# Variants of a minibinder against the arginine repressor

The target is the arginine repressor from Bacillota, or possibly one domain of it: MKAKRHAKILELIESYAIDTQEELQNRLQECGFKVTQATVSRDIKELRLIKTQSPDGRYHYAVNAKEGTVDMSLKFHTIFTESVIKVDCAGHMVVVKCYTGLANAACAALDSIHWNGVVGTLAGDDTIFILMRNSENAEEFVAQLSQLLEK

The starting design is an 87-residue minibinder: SDDDPDSFKYVLRQEVRLFIKDEAEVLELARDVLERIKRDSRLGRAFSNFIVALFFGGDDDELLDRRNAEFKVLLRDAIAELRRARQ

Folding the sequences together gives this model.
Amino acid sequence: MKAKRHAKILELIESYAIDTQEELQNRLQECGFKVTQATVSRDIKELRLIKTQSPDGRYHYAVNAKEGTVDMSLKFHTIFTESVIKVDCAGHMVVVKCYTGLANAACAALDSIHWNGVVGTLAGDDTIFILMRNSENAEEFVAQLSQLLEK
Amino acid sequence: SDDDPDSFKYVLRQEVRLFIKDEAEVLELARDVLERIKRDSRLGRAFSNFIVALFFGGDDDELLDRRNAEFKVLLRDAIAELRRARQ
């Protein structure tokens, strides 16, 4: 169960100075968890762990004391702004231009949030088309998305 | 920031650490890989597929493992090229 695995990870990184994902994976397996390296990587990300340096120069995983909670809108904002170059519209259609290959990530981020007036989306390699119910909705949506890109 | 678990740089550092032990080199390579991802559609697509599985795939561990494995093949080659270009 994911919750039990996460609790064990937090226990292990407090008990041991764990430097690598491979070491964390091995210790979890010793505790009876069957996990792949990709699953451990996802767990580390979900638990928001950081790699920090001890006074002796060695690195280890630790809880990030600077962050207390995860916000879905921050997750969307980060993924969108890192994937997207620009936004525009023509009529009912909003066009999102992305770095080549990153349109799927940007589109998944957009789909994770409810947006008024969106009929549908289609992502290619570097472009997302978003069909809006009317041109006013399209212009409003471009304004919202452009504001995110300007910070 | 670089410590944001939802940033591409954080995710890339995690994956680069599978191949590189020196933390200073990990930081440099993760930045260089991110720039390569933005220009190389094959690497970028594989990364994007992994990101979608990682962030939005829920508990589908099989999908995560598959997309991660596909990305890591290309990542390994990109790291090797970037390291050779330095020395």

All structures and binding outcomes described here are computational estimates, and none has been measured.

1. The mutation p.Phe47Glu is predicted to impair binding relative to the starting design. Binder Phe47, in helix 3, only grazes target Leu102, yet with glutamate in its place the binder cannot be positioned reliably on the target. So slight a contact hardly explains the result. More plausibly, a charge is poorly tolerated where an aromatic ring helps to support the helix. Phe47 is kept.

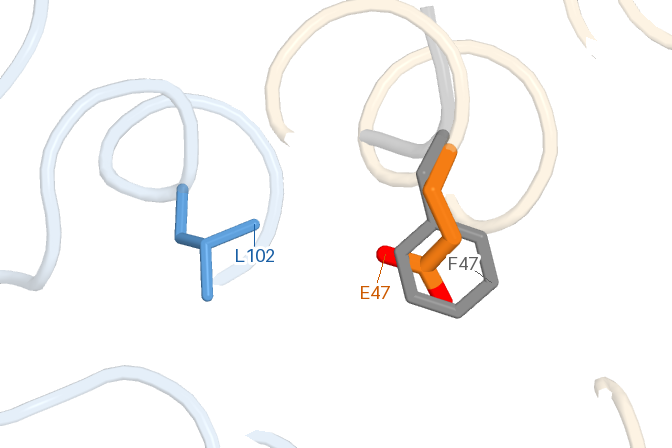
Binder mutation p.Phe47Glu beside target Leu102, with the old side chain in gray, the new one in orange and the target in blue. Only one of the repeated predictions is pictured each time, with dashes for its possible hydrogen bonds; only those that persist from model to model count as bonds in the text.

2. With p.Asp65Ala, predicted affinity is essentially unchanged. Binder Asp65, in helix 4, lies against target Thr36 and forms a hydrogen bond with it, whereas alanine merely brushes target Thr36 and Ala38. The bond appears to contribute little, as is common for polar contacts that water can replace. The starting design remains the running best.

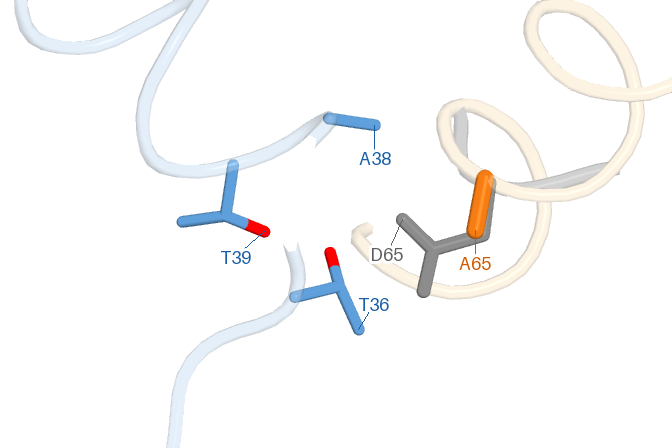
Binder mutation p.Asp65Ala with target Thr36, Ala38 and Thr39.

3. The variant p.Lys38Asp ranks worse. Binder Lys38, in helix 2, rests against target Tyr99, while the aspartate variant yields no dependable model of the complex. Lysine can lay its long aliphatic stem along an aromatic ring, and aspartate is both shorter and opposite in charge. Either difference may be responsible, and the mutation is set aside.

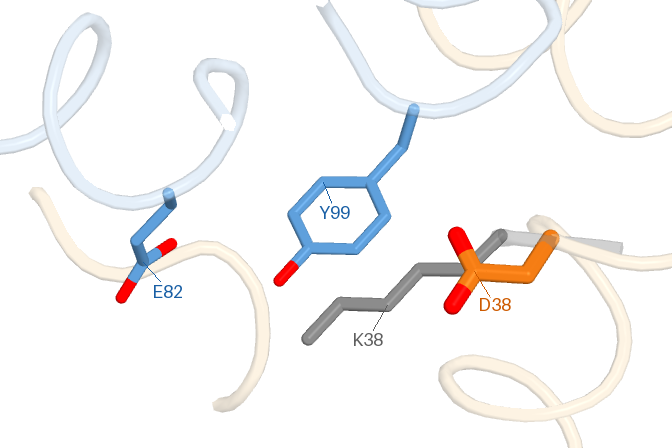
Binder mutation p.Lys38Asp with target Glu82 and Tyr99.

4. On introducing p.Glu23Gly, predicted affinity increases. Binder Glu23, in helix 2, forms a salt bridge with target Lys51 and touches target Tyr59, but glycine makes no lasting contact. Binder Asp3 also leaves target Ile50, and binder Asp4 and Pro5 disengage from target Arg48, while binder Val52 gains packing against target Ala105. These changes are mostly losses and do not readily explain the improvement, although the binder may settle somewhat differently. This variant becomes the running best.

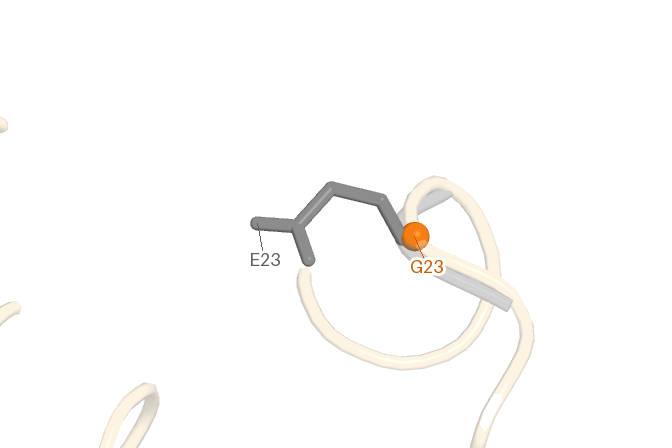
Binder mutation p.Glu23Gly, with the old binder superimposed on the new pose and no target residue near enough to draw.

5. The double mutation p.Ser48Ile/p.Leu64Thr ranks far worse than the running best. Binder Ser48, in helix 3, sits against target Leu102 and hydrogen-bonds to the backbone of target Ala105. Binder Leu64, in helix 4, covers target Ala38 and Arg42. With both replaced, the binding arrangement becomes uncertain. Isoleucine adds bulk and removes a hydroxyl close to the target backbone, and threonine offers less nonpolar surface than leucine, but the two effects cannot be separated. Neither mutation is retained.

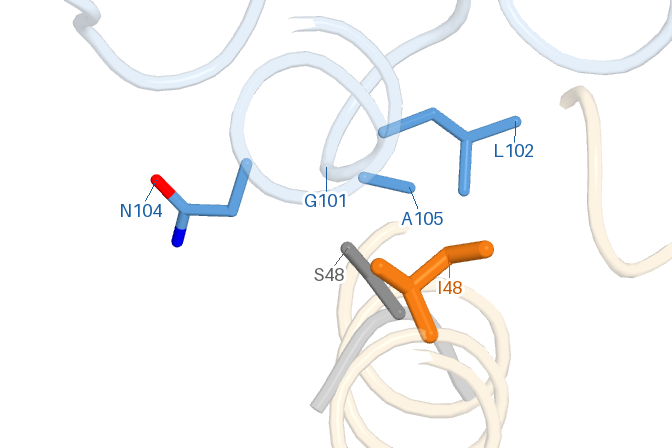
Binder mutation p.Ser48Ile with target Gly101, Leu102, Asn104 and Ala105.

6. Together, p.Ser41Thr/p.Asp65Tyr leave predicted affinity about level. In binder helix 3, Ser41 simply touches target Thr100, whereas Thr41 hydrogen-bonds to it and reaches target Asp125. Binder Tyr65 stays against target Thr36 but lacks the aspartate's hydrogen bond. Meanwhile, binder Arg45 loses its packing with target Asp125, and binder Ser48 switches its hydrogen bond from the backbone of target Ala105 to that of Gly101. The contacts seem to be exchanged without net benefit, and the running best stands.

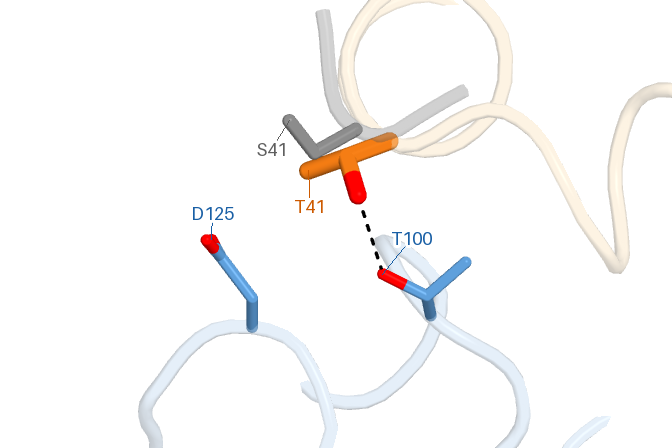
Binder mutation p.Ser41Thr with target Thr100 and Asp125.

7. The variant p.Gln14Lys ranks about the same. Binder Gln14, in helix 1, has only marginal contact with target Gln21 and Tyr61. Lysine brings a positive charge near target Lys51, while binder Arg17 ceases to lie near that residue and binder Ser48 gains a hydrogen bond to the backbone of target Gly101. One repulsion may simply replace another. The mutation is not carried forward.

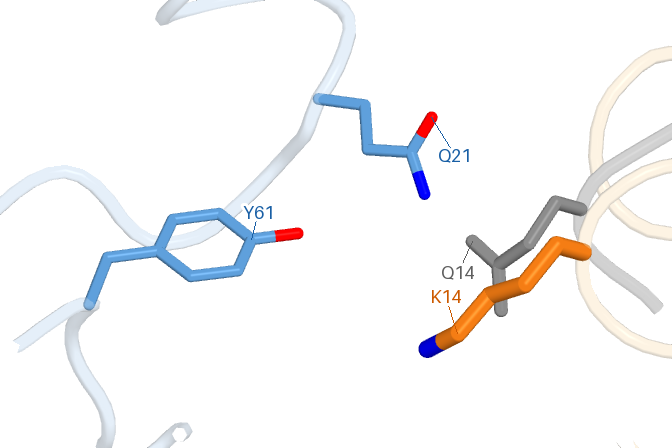
Binder mutation p.Gln14Lys with target Gln21 and Tyr61.

8. For p.Glu15Leu, no appreciable change in binding is predicted. Binder Glu15, in helix 1, has no persistent partner in the running best, and leucine only skims target Gln37. A nonpolar side chain generally helps when it becomes buried, and this one apparently finds little to cover. Glu15 stays.

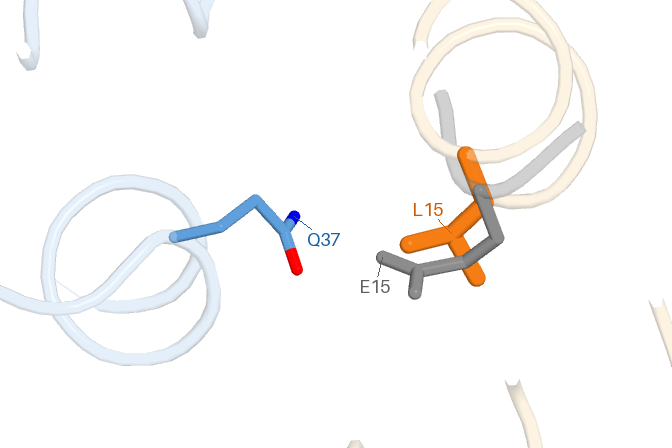
Binder mutation p.Glu15Leu with target Gln37.

9. The mutation p.Phe55Asn is predicted to improve binding. Binder Phe55, in helix 3, lies against target Lys45, Lys75 and Ile79, and its backbone hydrogen-bonds to Lys75. Asparagine preserves the contacts with Lys75 and Ile79 and replaces the packing against Lys45 with a hydrogen bond. Binder Ile51 also comes to rest on target Ile79. A smaller, polar side chain may sit comfortably between the lysines and let its neighbour approach, though the contacts do not establish the cause. Asn55 joins Gly23 in the running best.

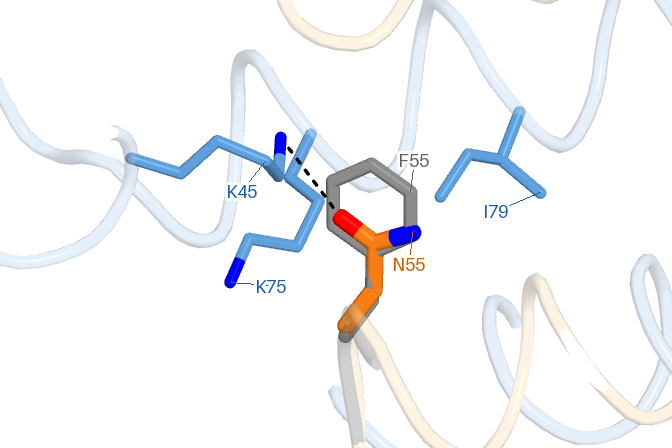
Binder mutation p.Phe55Asn with target Lys45, Lys75 and Ile79.

10. With p.Asp4Asn, the ranking hardly moves. In the binder's N-terminal loop, aspartate and asparagine both hydrogen-bond to target Thr78, which suggests that this contact does not need a negative charge. The running best is unchanged.

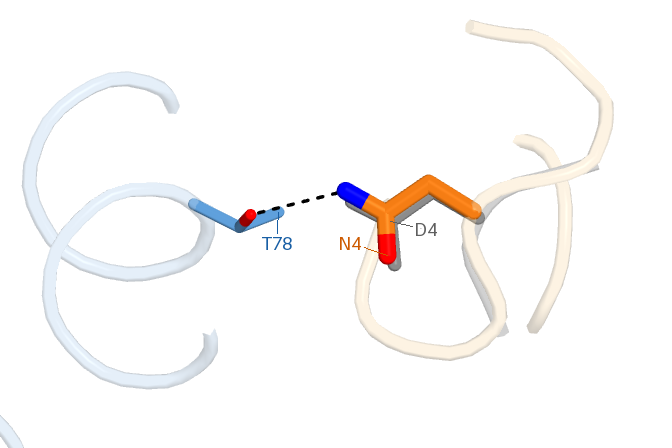
Binder mutation p.Asp4Asn with target Thr78.

11. The reversion p.Gly23Glu leaves predicted affinity much as it is. Binder Glu23 again touches target Tyr59, though without its former salt bridge to target Lys51. Binder Pro5 and Tyr10 gain packing against target Lys45, and binder Arg17 against Lys51, while binder Asp59 loses its packing with target Lys2. The advantage of glycine in variant 4 therefore seems to depend on the rest of the sequence. Gly23 remains in place.

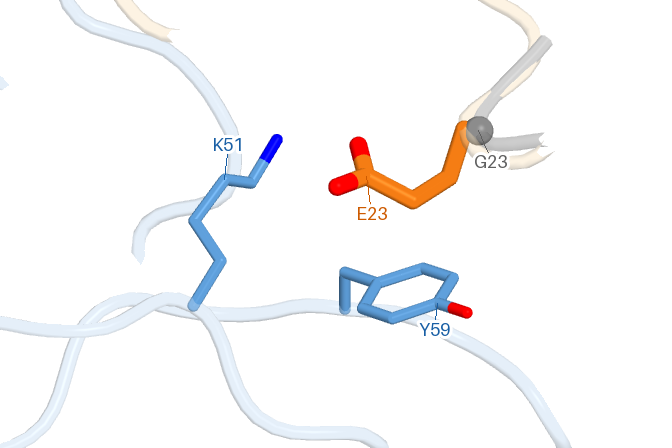
Binder mutation p.Gly23Glu with target Lys51 and Tyr59, the old binder superimposed on the new pose.

12. The variant p.Lys9Ala ranks level with the running best. At this position in binder helix 1, lysine and alanine alike make only glancing contact with target Glu82. Although the lysine is near an opposite charge, it forms no salt bridge, so there is probably little to lose by shortening it. The mutation is not adopted.

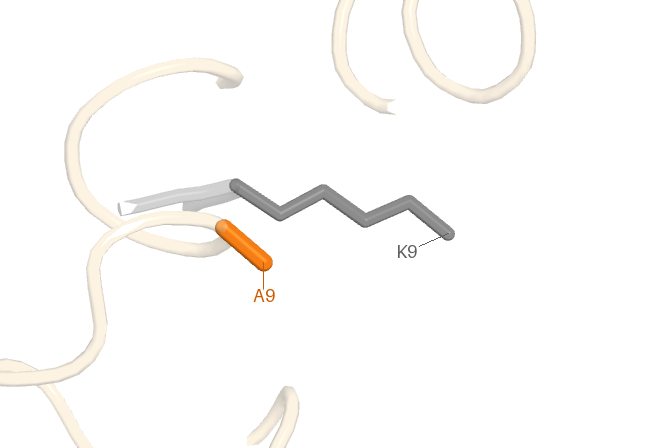
Binder mutation p.Lys9Ala, with no target residue near enough to draw.

13. With p.Asp4Asn/p.Asp6Tyr, predicted affinity increases. In the binder's N-terminal loop, Asn4 keeps the hydrogen bond to target Thr78 and now nestles against target Leu74 and Thr78. Binder Tyr6 gives up the aspartate's salt bridge with target Lys45, retains contact with target Lys75 and Thr78, and extends to Leu74. Binder Asn55 loses its hydrogen bond to Lys45. Covering the nonpolar Leu74 plausibly outweighs these polar losses. Since p.Asp4Asn alone is neutral in the same background, the gain probably comes from Tyr6, by itself or in cooperation with Asn4. Both mutations enter the running best.

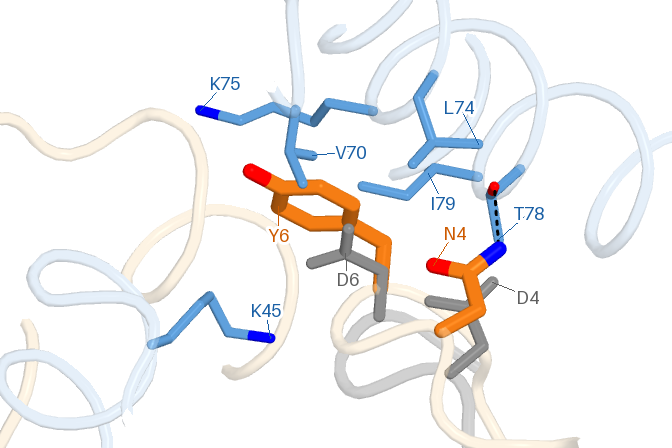
Binder mutations p.Asp4Asn/p.Asp6Tyr with target Lys45, Val70, Leu74, Lys75, Thr78 and Ile79.

14. On introducing p.Asn4Trp, predicted affinity decreases. Binder Trp4 reproduces the asparagine's packing with target Leu74 and Thr78 and also hydrogen-bonds to Thr78, but binder Tyr6 loses contact with Leu74. The large indole may displace its neighbour while adding no new partner of its own. Asn4 is kept.

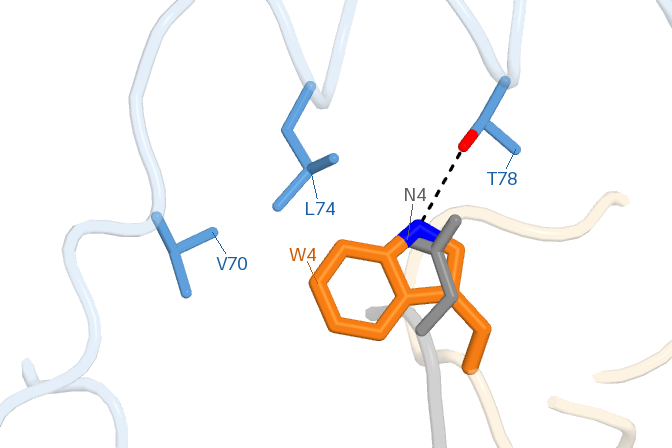
Binder mutation p.Asn4Trp with target Val70, Leu74 and Thr78.

15. The mutation p.Asp59Met has no clear effect on predicted binding. Binder Asp59, in the loop between helices 3 and 4, touches target Lys2 and forms a salt bridge with it, while methionine keeps only the packing. Elsewhere, binder Tyr6 gains a hydrogen bond to target Arg48, and binder Arg45 gains packing against target Asp125. The salt bridge may be dispensable, or its loss may be offset. The running best retains Asp59.

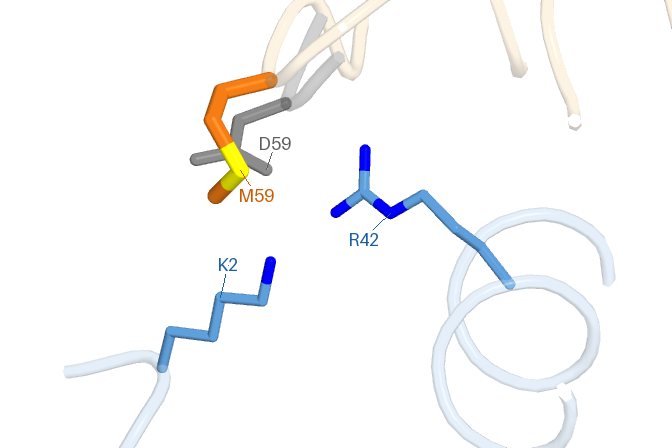
Binder mutation p.Asp59Met with target Lys2 and Arg42.

16. The pair p.Leu54Ala/p.Asn55Phe ranks about equal to the running best. In binder helix 3, Leu54 leans on target Arg42 and Lys45, which alanine does not steadily reach. Binder Phe55 keeps the asparagine's backbone hydrogen bond to target Lys75 and its packing with Lys75 and Ile79. Binder Pro5 loses a backbone hydrogen bond to target Lys45, and binder Arg17 no longer lies near target Lys51. The mutations could each be neutral or could cancel, so asparagine is not shown to be superior in every setting. Neither is carried forward.

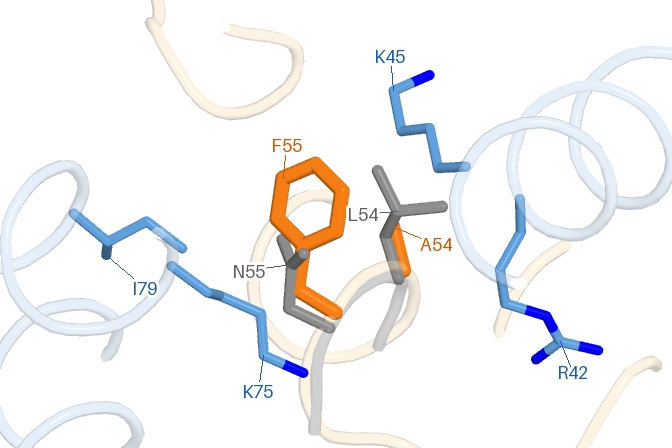
Binder mutations p.Leu54Ala/p.Asn55Phe with target Arg42, Lys45, Lys75 and Ile79.

17. The combination p.Tyr6Arg/p.Arg17Glu is predicted to impair binding severely. Binder Arg6 maintains the tyrosine's contacts with target Leu74, Lys75 and Thr78 and adds a salt bridge to target Asp71. In binder helix 1, Glu17 removes the like-charge approach to target Lys51 but finds no stable partner. Both changes look favorable locally and leave the outcome unexplained. However, binder Pro5 loses its backbone hydrogen bond to target Lys45, and binder Glu15 and Leu18 lose contact with target Gln37, although binder Ser48 gains a bond to the backbone of target Ala105. The loop and helix 1 may have shifted, but neither mutation can be singled out, and both are discarded.

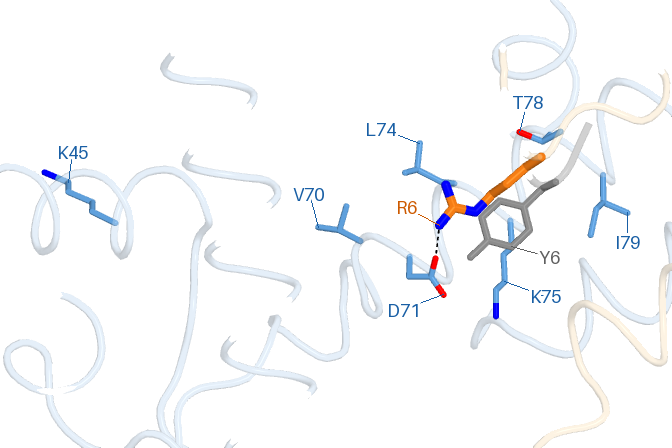
Binder mutation p.Tyr6Arg with target Lys45, Val70, Asp71, Leu74, Lys75, Thr78 and Ile79.

18. With p.Asp40Gly, predicted affinity holds steady. In the loop before binder helix 3, both aspartate and glycine only graze target Thr100. Binder Ser41 loses its packing with Thr100, and binder Ser48 gains a hydrogen bond to the backbone of target Ala105. The Asp40 side chain appears to matter little to the interface, and the running best is kept.

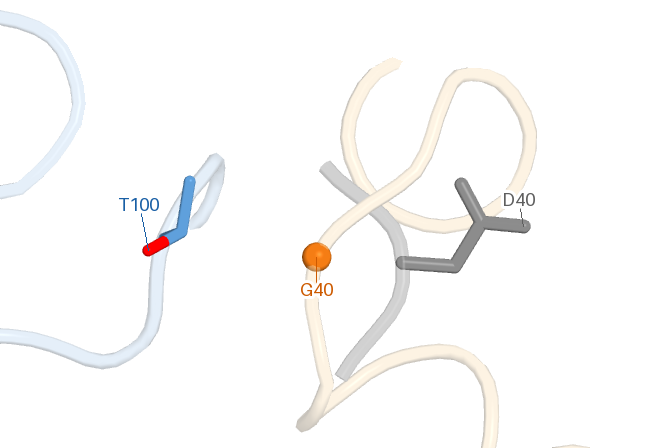
Binder mutation p.Asp40Gly with target Thr100.

The best design overall is variant 13, which carries p.Asp4Asn/p.Asp6Tyr/p.Glu23Gly/p.Phe55Asn. It ranks far better than the starting design, and its interface is predicted with confidence.

Its sequence is: SDDNPYSFKYVLRQEVRLFIKDGAEVLELARDVLERIKRDSRLGRAFSNFIVALNFGGDDDELLDRRNAEFKVLLRDAIAELRRARQ

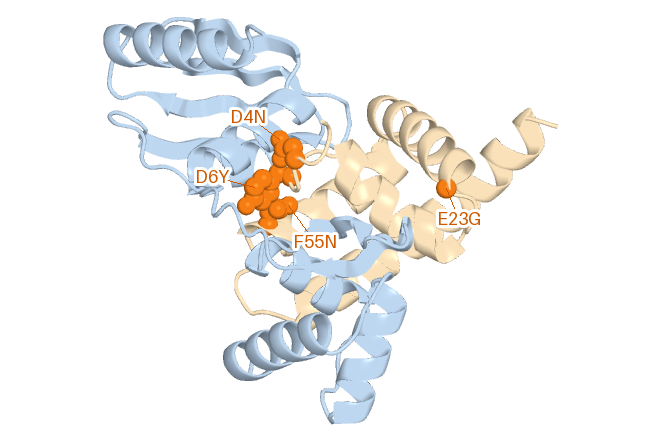
The whole final complex, with the target in pale blue, the binder in pale orange and the side chains that differ from the start as orange spheres.

Against this target, the predictions favor a binder whose helix 3 lies across target Ile79 and the stretch from Thr100 to Ser112. In the model, the small, polar binder Ser48 bonds to the target backbone, binder Ile51, Val52 and Phe56 supply nonpolar packing, and binder Arg45 pairs with target Asp125. From helix 4, binder Asp61 and Leu64 meet target Arg42 with an opposite charge and a nonpolar surface. Most of these roles are inferred from the structure alone. The variants lend more direct support to an aromatic residue at binder position 47, lysine at 38, and tyrosine at 6 beside a compact hydrogen-bonding residue at 4, the last two covering target Leu74 and Thr78. Binder Gly23 and Asn55 are favored when introduced, but their advantage may depend on context.

The predictions disfavor acidic replacements at binder positions 38 and 47, tryptophan at position 4, and especially the pairs p.Ser48Ile/p.Leu64Thr and p.Tyr6Arg/p.Arg17Glu. They are largely indifferent to the mutations tried at binder positions 9, 14, 15, 40, 41, 59 and 65. Salt bridges alone are a poor guide here, since predicted affinity can increase when one is lost and decrease when one is gained.